Engineer: The target is a transposase IS200-like domain-containing protein: MQKLLAYMITWTTYGTWLQGDERGYVKDGEVLSANPALEKSNLSSITQQITKLNPQQKIKAQNAIIEEAKRINHKIYAIAVCSNHIHIVAENNQIPMSQVVSRYKNIATAALKHTGLMDKIWSKGFDKRFCYDIKEINARIDYVNNHNQK

The starting minibinder is: MLTAKEFFALDDEFFAEAERRAPGITEAADERGLDLEEVVAIVFGADSPMYRELRRLSEEFERYGRQ

The two are predicted to dock like this:
């Protein structure tokens, strides 16, 4: 039985997964047609708001999460806050990942409340990847650090 | 107006109550990638008083919460 040493958690800003689908064909046709019926069939920018973080907002969210992690003694090995998603590689400190994600979503929301964002900032849920040895941890750290260049 | 610490204490109580009602739900939530809102909706129902209260507190914290 391998012991869970760390994990990578990922969650997205509100509307991002629909944006990806819509961007595939919305980018292709952004100025292609003034057809009202076609625009109504697009679900992207007409019927759903999409949250993206600007550079200042990324920094605020990142700092809030880092400060909360220090307060609860949760070691974060790597963090990337991008315009539409967040990656964190962190130690398994026996707090359930669902609680960790909820905590970090909420502290980031509080840090962003005065920056002009819409009511909903984050999508529900999260993705996770498990790390059972140092090799896996380092691989996830490298993955996350590559996102910090974006 | 809620501080982050006050809100997290309430969040922790929602998780604890869900675990009491459906033992094992926290572990399942971790495996499926479910956050608190999803857990409460599954365990108590999306129309439940528990879910409505969580939504109310979350919206209050989103609008008026302090770090």
């Amino acid at each position: 039985m391998q012991k869970l040493l760390a994990y990578m958690i990922t969650w997205t800003t509100y509307g991002t997964w629909l944006q990806g689908d819509e961007r595939g064909y919305v980018k292709d046709g952004e100025v292609l047609s003034a057809n009202p019926a076609l625009e109504k069939s697009n679900l992207s920018s007409i019927t759903q708001q999409i949250t993206k973080l600007n550079p200042q907002q990324k920094i605020k969210a990142q700092n809030a999460i880092i400060e909360e992690a220090k307060r609860i003694n949760h070691k974060i090995y790597a963090i990337a806050v991008c315009s539409n998603h967040i990656h964190i590689v962190a130690e398994n400190n026996q707090i359930p990942m669902s609680q960790v994600v909820s905590r970090y979503k909420n502290i980031a929301t509080a840090a962003l409340k005065h920056t002009g964002l819409m009511d909903k900032i984050w999508s529900k849920g999260f993705d996770k990847r498990f790390c059972y040895d140092i090799k896996e941890i380092n691989a996830r750290i490298d993955y996350v650090n590559n996102h910090n260049q974006k | 107006m809620l501080t982050a610490k006050e809100f997290f204490a309430l969040d922790d109580e929602f998780f604890a109550e869900a675990e009491r009602r459906a033992p094992g739900i926290t572990e399942a939530a971790d495996e499926r990638g479910l956050d608190l809102e999803e857990v409460v909706a599954i365990v108590f129902g999306a129309d439940s008083p528990m879910y409505r209260e969580l939504r109310r507190l979350s919206e209050e914290f989103e609008r008026y919460g302090r770090q």

Analyst: All structures and binding outcomes here are predictions from modeled complexes, not measurements.

Engineer: What is the expected affinity change for the binder mutant with F15A and R63W?

Analyst: An increase. Binder loop residue R63 only grazes target K113 and D119, whereas tryptophan lies against target A64, I107, A110 and A111, a nonpolar patch suited to its ring. In helix 1, F15 rests on target S98, Q99 and S102, while alanine reaches only Q99. The binder shifts, gaining a backbone hydrogen bond to target K113 but losing those from its L34 and L36, along with contact to target T109. Neither change can be credited alone, and both pass into the new parent.

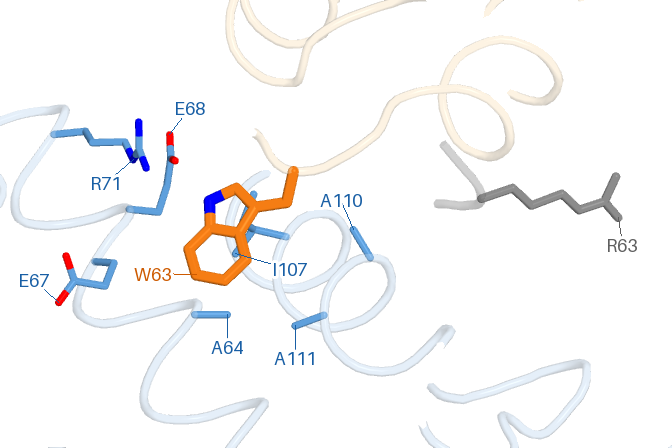
R63W near target A64, I107, A110 and A111, with the old binder laid onto the new pose, the old side chain gray, the new one orange and target residues blue. The close-ups each come from a single predicted structure, whose polar contacts are dashed; only those that persist from model to model count as bonds in the text.

Engineer: How would you characterise the impact of F7M with F61I on the bound state?

Analyst: It is predicted to be greatly destabilised. In the parent, F7 in helix 1 and F61 in a loop both lean on target N106, with F61 also covering A110. The mutant has no reliable pose. Losing flat aromatic surfaces may be responsible, at either position or both.

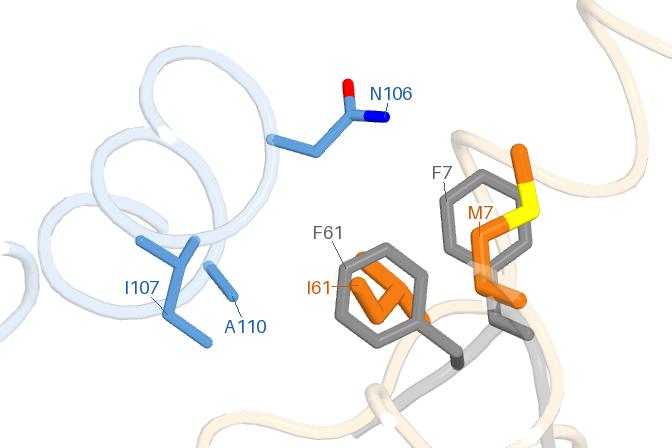
F7M and F61I beside target N106, I107 and A110.

Engineer: Where does R32I stand relative to the parent?

Analyst: Behind it in predicted binding. At this helix 2 position, arginine and isoleucine alike just brush target K128. Binder F61 even gains contact with target I107, so the contacts don't explain the decline.

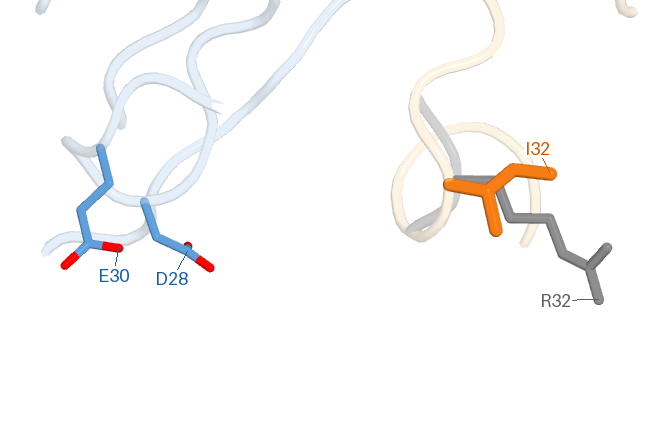
R32I with target D28 and E30.

Engineer: Any binding penalty from R32K?

Analyst: Yes, a penalty is predicted. Lysine keeps the positive charge but makes no consistent target contact, so charge alone seems unable to replace arginine.

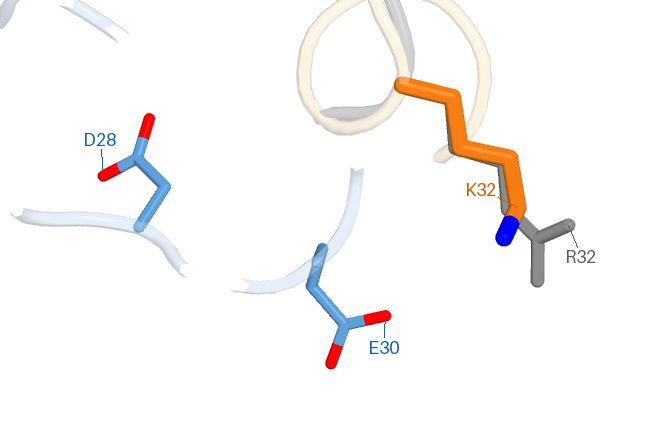
R32K with target D28 and E30.

Engineer: What should happen to affinity with R32M?

Analyst: It is expected to decrease, and the mutant cannot be placed with confidence. Arginine outperforms branched, charged and flexible replacements, suggesting a role for its guanidinium group that its faint contact with target K128 doesn't reveal.

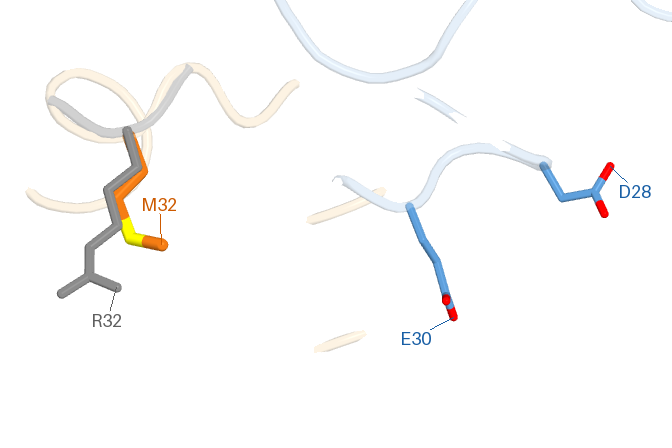
R32M with target D28 and E30.

Engineer: How do G33I and E38D together affect the bound state?

Analyst: They strongly destabilise the modeled complex, leaving its arrangement uncertain. The parent's loop residue G33 hydrogen-bonds backbone to backbone with target F126. Its E38, in helix 3, lies along target K124 and bonds to the backbone of G125. Isoleucine may distort the loop, and the shorter aspartate may fail to reach, but their effects aren't separated.

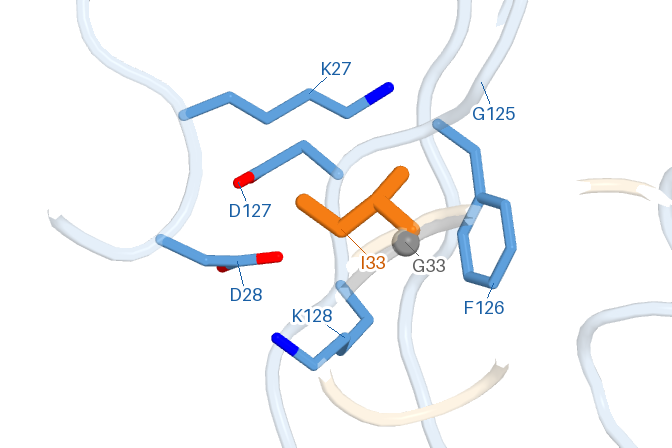
G33I laid onto the parent's pose, near target G125, F126, D127 and K128.

Engineer: Where does a mutant with F61W and W63R stand against the parent?

Analyst: Far behind in predicted binding, with no dependable pose. Restoring arginine removes the ring that covers the target patch around I107 and A111. Tryptophan may also be too bulky where binder F61 fits against target N106 and A110. Either could account for the loss.

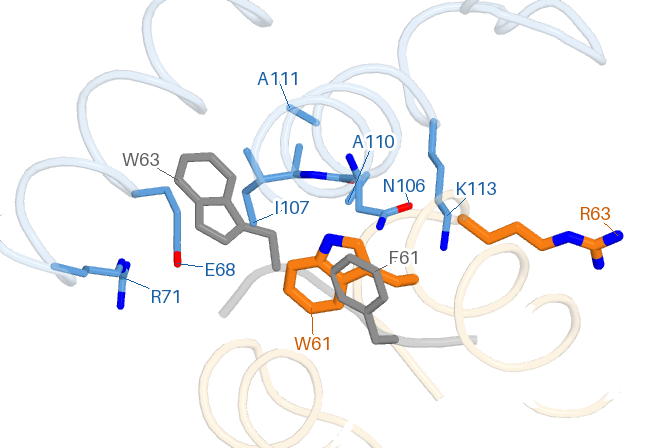
F61W and W63R laid onto the parent's pose, near target N106, I107, A110 and A111.

Engineer: Does F7E carry a binding penalty?

Analyst: Yes, a large predicted one. The ring resting on target N106 becomes a carboxylate, which is costly to shield from water, and no convincing complex emerges. This isolates binder position 7 and suggests that its packing matters.

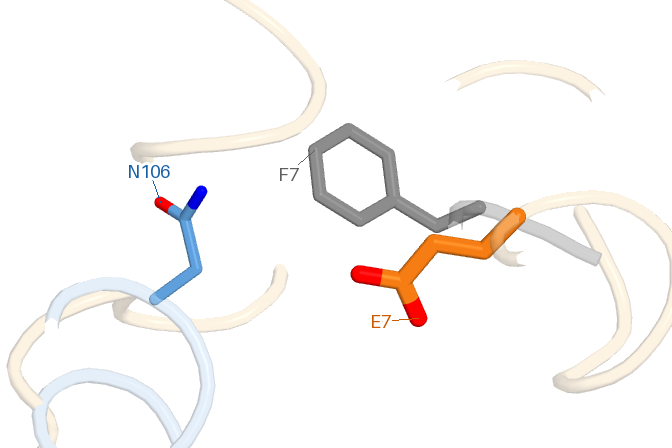
F7E laid onto the parent's pose, beside target N106.

Engineer: What affinity change is expected for L34G?

Analyst: A large decrease, with no settled pose. The parent's L34 only skims target S98 and F126, so lost contact explains little. Glycine may make this binder loop too flexible to hold its neighbours in place.

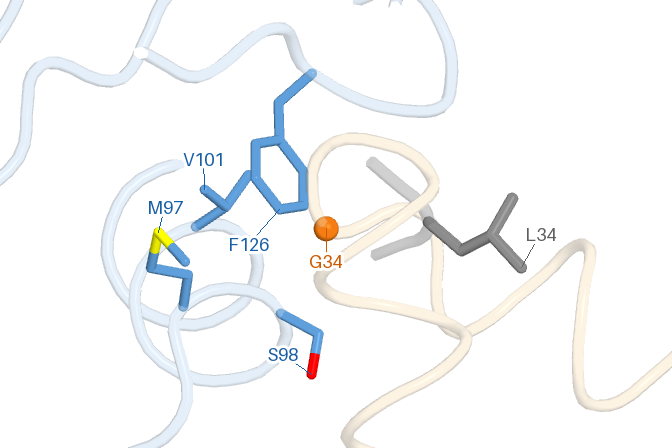
L34G laid onto the parent's pose, near target M97, S98, V101 and F126.

Engineer: What does G33F do to the bound state?

Analyst: It is computed to destabilise it severely. The parent's backbone bond to target F126 gives way to an uncertain pose, this time with binder E38 unchanged. Glycine probably permits a backbone shape or close approach that bulky side chains prevent.

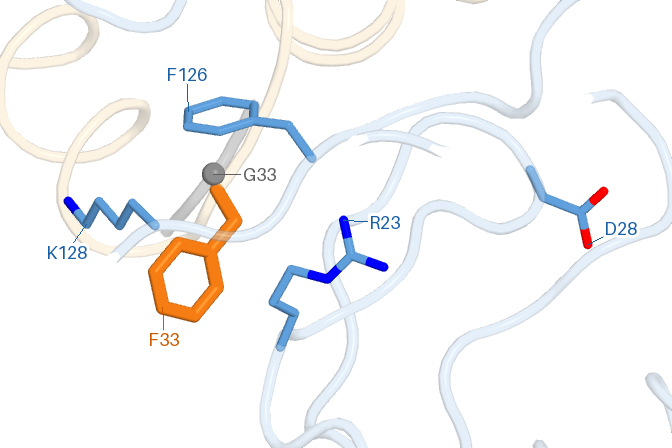
G33F among target R23, D28, F126 and K128.

Engineer: How does R32D with L34D compare with the parent?

Analyst: It trails in predicted binding. The aspartates keep the same marginal contacts, D32 with target K128 and D34 with target S98 and F126, which leaves the drop unexplained. It is milder than for L34G, consistent with the binder loop benefiting from a side chain at 34, even a polar one.

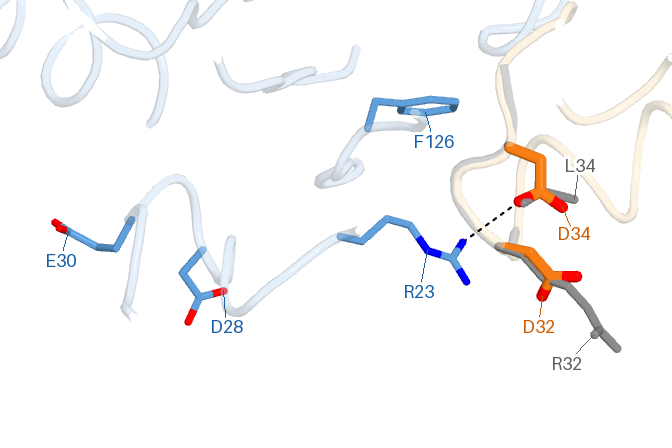
R32D and L34D near target R23, D28, E30 and F126.

Engineer: Any cost to binding from D12Y?

Analyst: Yes, a heavy one is predicted, and the pose is unresolved. D12 in helix 1 forms a salt bridge with target R103 in the starting design, though in the parent it only lightly touches Q99 and R103. A small acid may still suit that positive neighbourhood better than a large neutral ring.

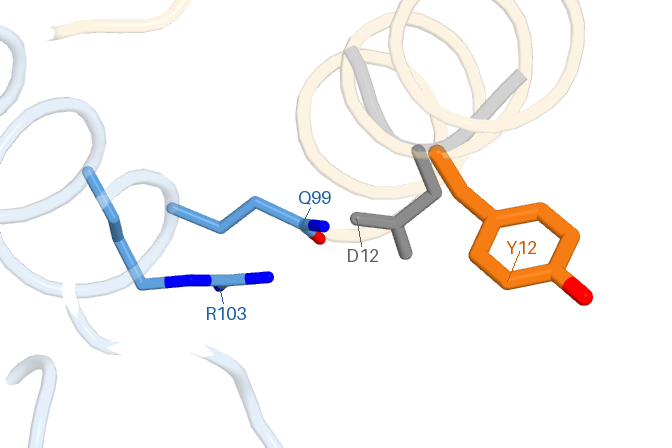
D12Y laid onto the parent's pose, beside target Q99 and R103.

Engineer: What is the expected effect of F8E on affinity?

Analyst: A steep decrease, without a trustworthy pose. F8 in helix 1 nestles among target E68, R103, N106 and I107. Glutamate gives up that broad ring and would bring negative charge near E68, both plausible causes.

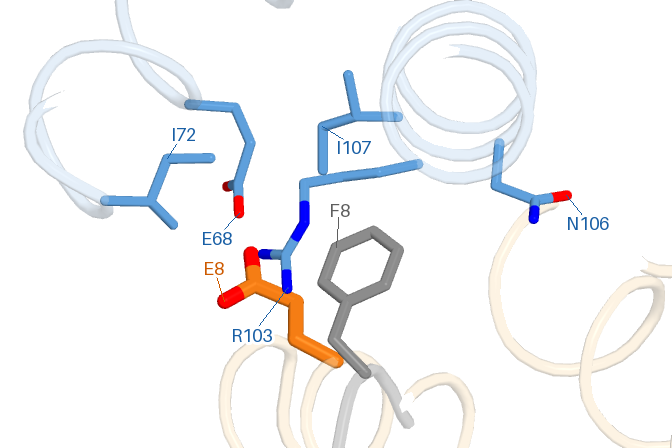
F8E laid onto the parent's pose, among target E68, R103, N106 and I107.

Engineer: How does the bound state respond to A15Y with E38Q?

Analyst: It is much less stable in the prediction, and its geometry is unclear. Tyrosine may crowd target Q99, where A15 now sits, although the starting pose accommodates phenylalanine. Glutamine removes the charge that binder E38 holds beside target K124 and may weaken its bond to G125. The blame can't be assigned to either alone.

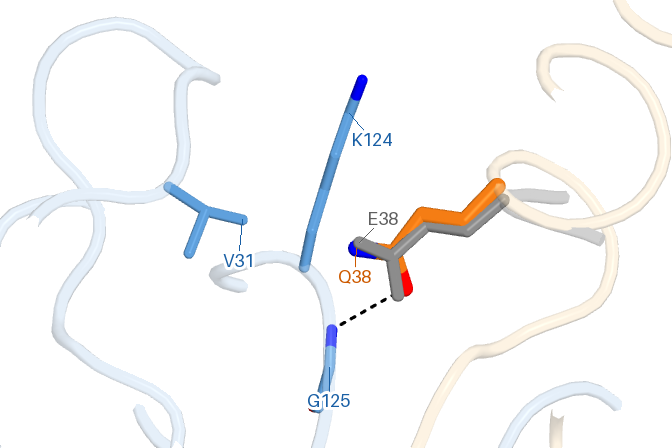
E38Q near target V31, K124 and G125.

Engineer: Where does E31M place relative to the parent?

Analyst: Ahead in predicted binding. This helix 2 residue keeps its backbone hydrogen bond to target K128, and methionine adds packing against F130 on the target strand. A flexible, nonpolar side chain suits an aromatic ring, which may explain the gain.

The pose also shifts. Binder L36 and E62 gain hydrogen bonds to target S102 and N106 respectively, and binder F61 meets target I107. Binder E59 loses its bond to target K113, and W63 lifts off target I107 and A111. This mutant becomes the parent.

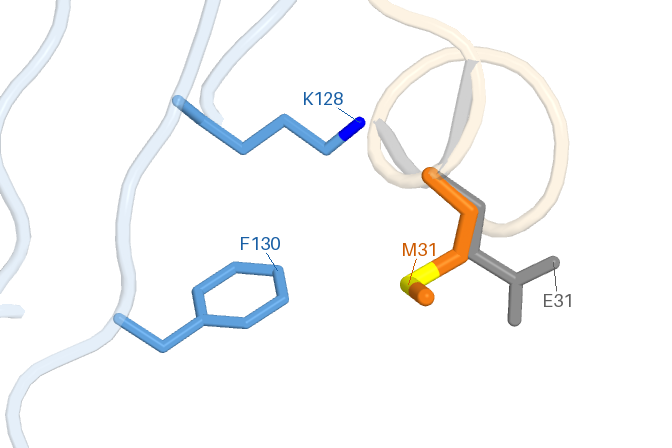
E31M beside target K128 and F130.

Engineer: Is there a binding penalty from D11L?

Analyst: None; it's a predicted bonus, and the change is kept. In helix 1, both the parent's aspartate and the leucine hardly reach target N106, and binder E62 loses its hydrogen bond to that residue. The contacts don't account for the gain, though leucine's greater preference for helices might contribute.

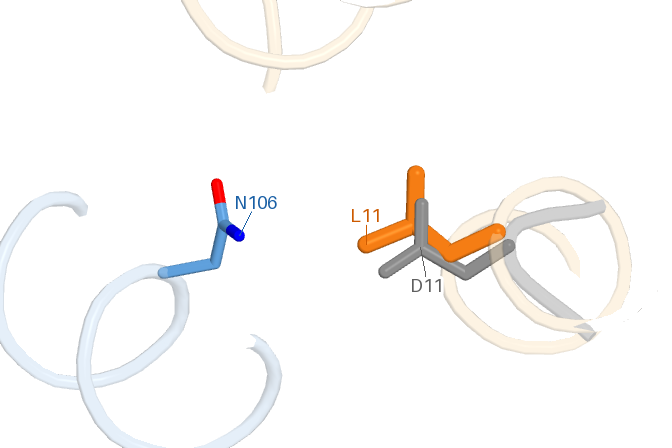
D11L beside target N106.

Engineer: Which design comes out best overall?

Analyst: The one carrying D11L, F15A, E31M and R63W, which has a confidently modeled interface and far better predicted binding than the start: MLTAKEFFALLDEFAAEAERRAPGITEAADMRGLDLEEVVAIVFGADSPMYRELRRLSEEFEWYGRQ

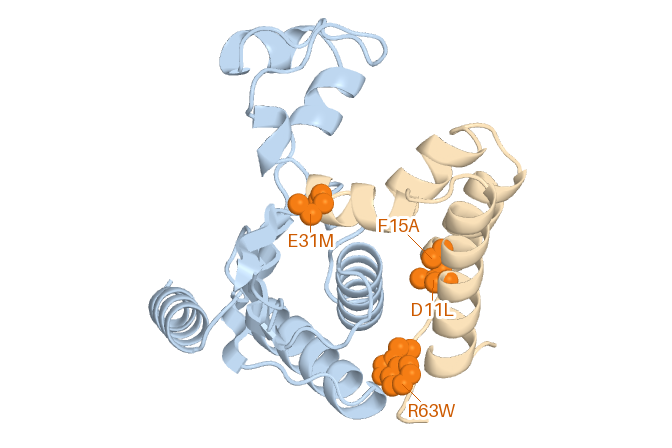
The whole final complex, with the target pale blue, the binder pale orange and the side chains that differ from the start as orange spheres.

Engineer: What does this target want from a binder?

Analyst: The predictions favor aromatic side chains against the target helix bearing N106, I107 and A110, supplied by binder F7, F8, F61 and W63. They also favor methionine at 31 against target F130, and leucine over aspartate at 11. A15 and W63 are supported only as a pair.

Polar contacts complete the modeled interface. Binder D30 hydrogen-bonds to target M97 and S98, while binder D35 and E62 form salt bridges with target K105 and K113 respectively, though no mutant tests these positions. Binder G33 and E38 engage the target backbone at F126 and G125.

On the binder, the predictions favor keeping D12, R32 and L34 despite their slight contacts, and avoiding acids at 7 or 8, bulk at 33 and glycine at 34.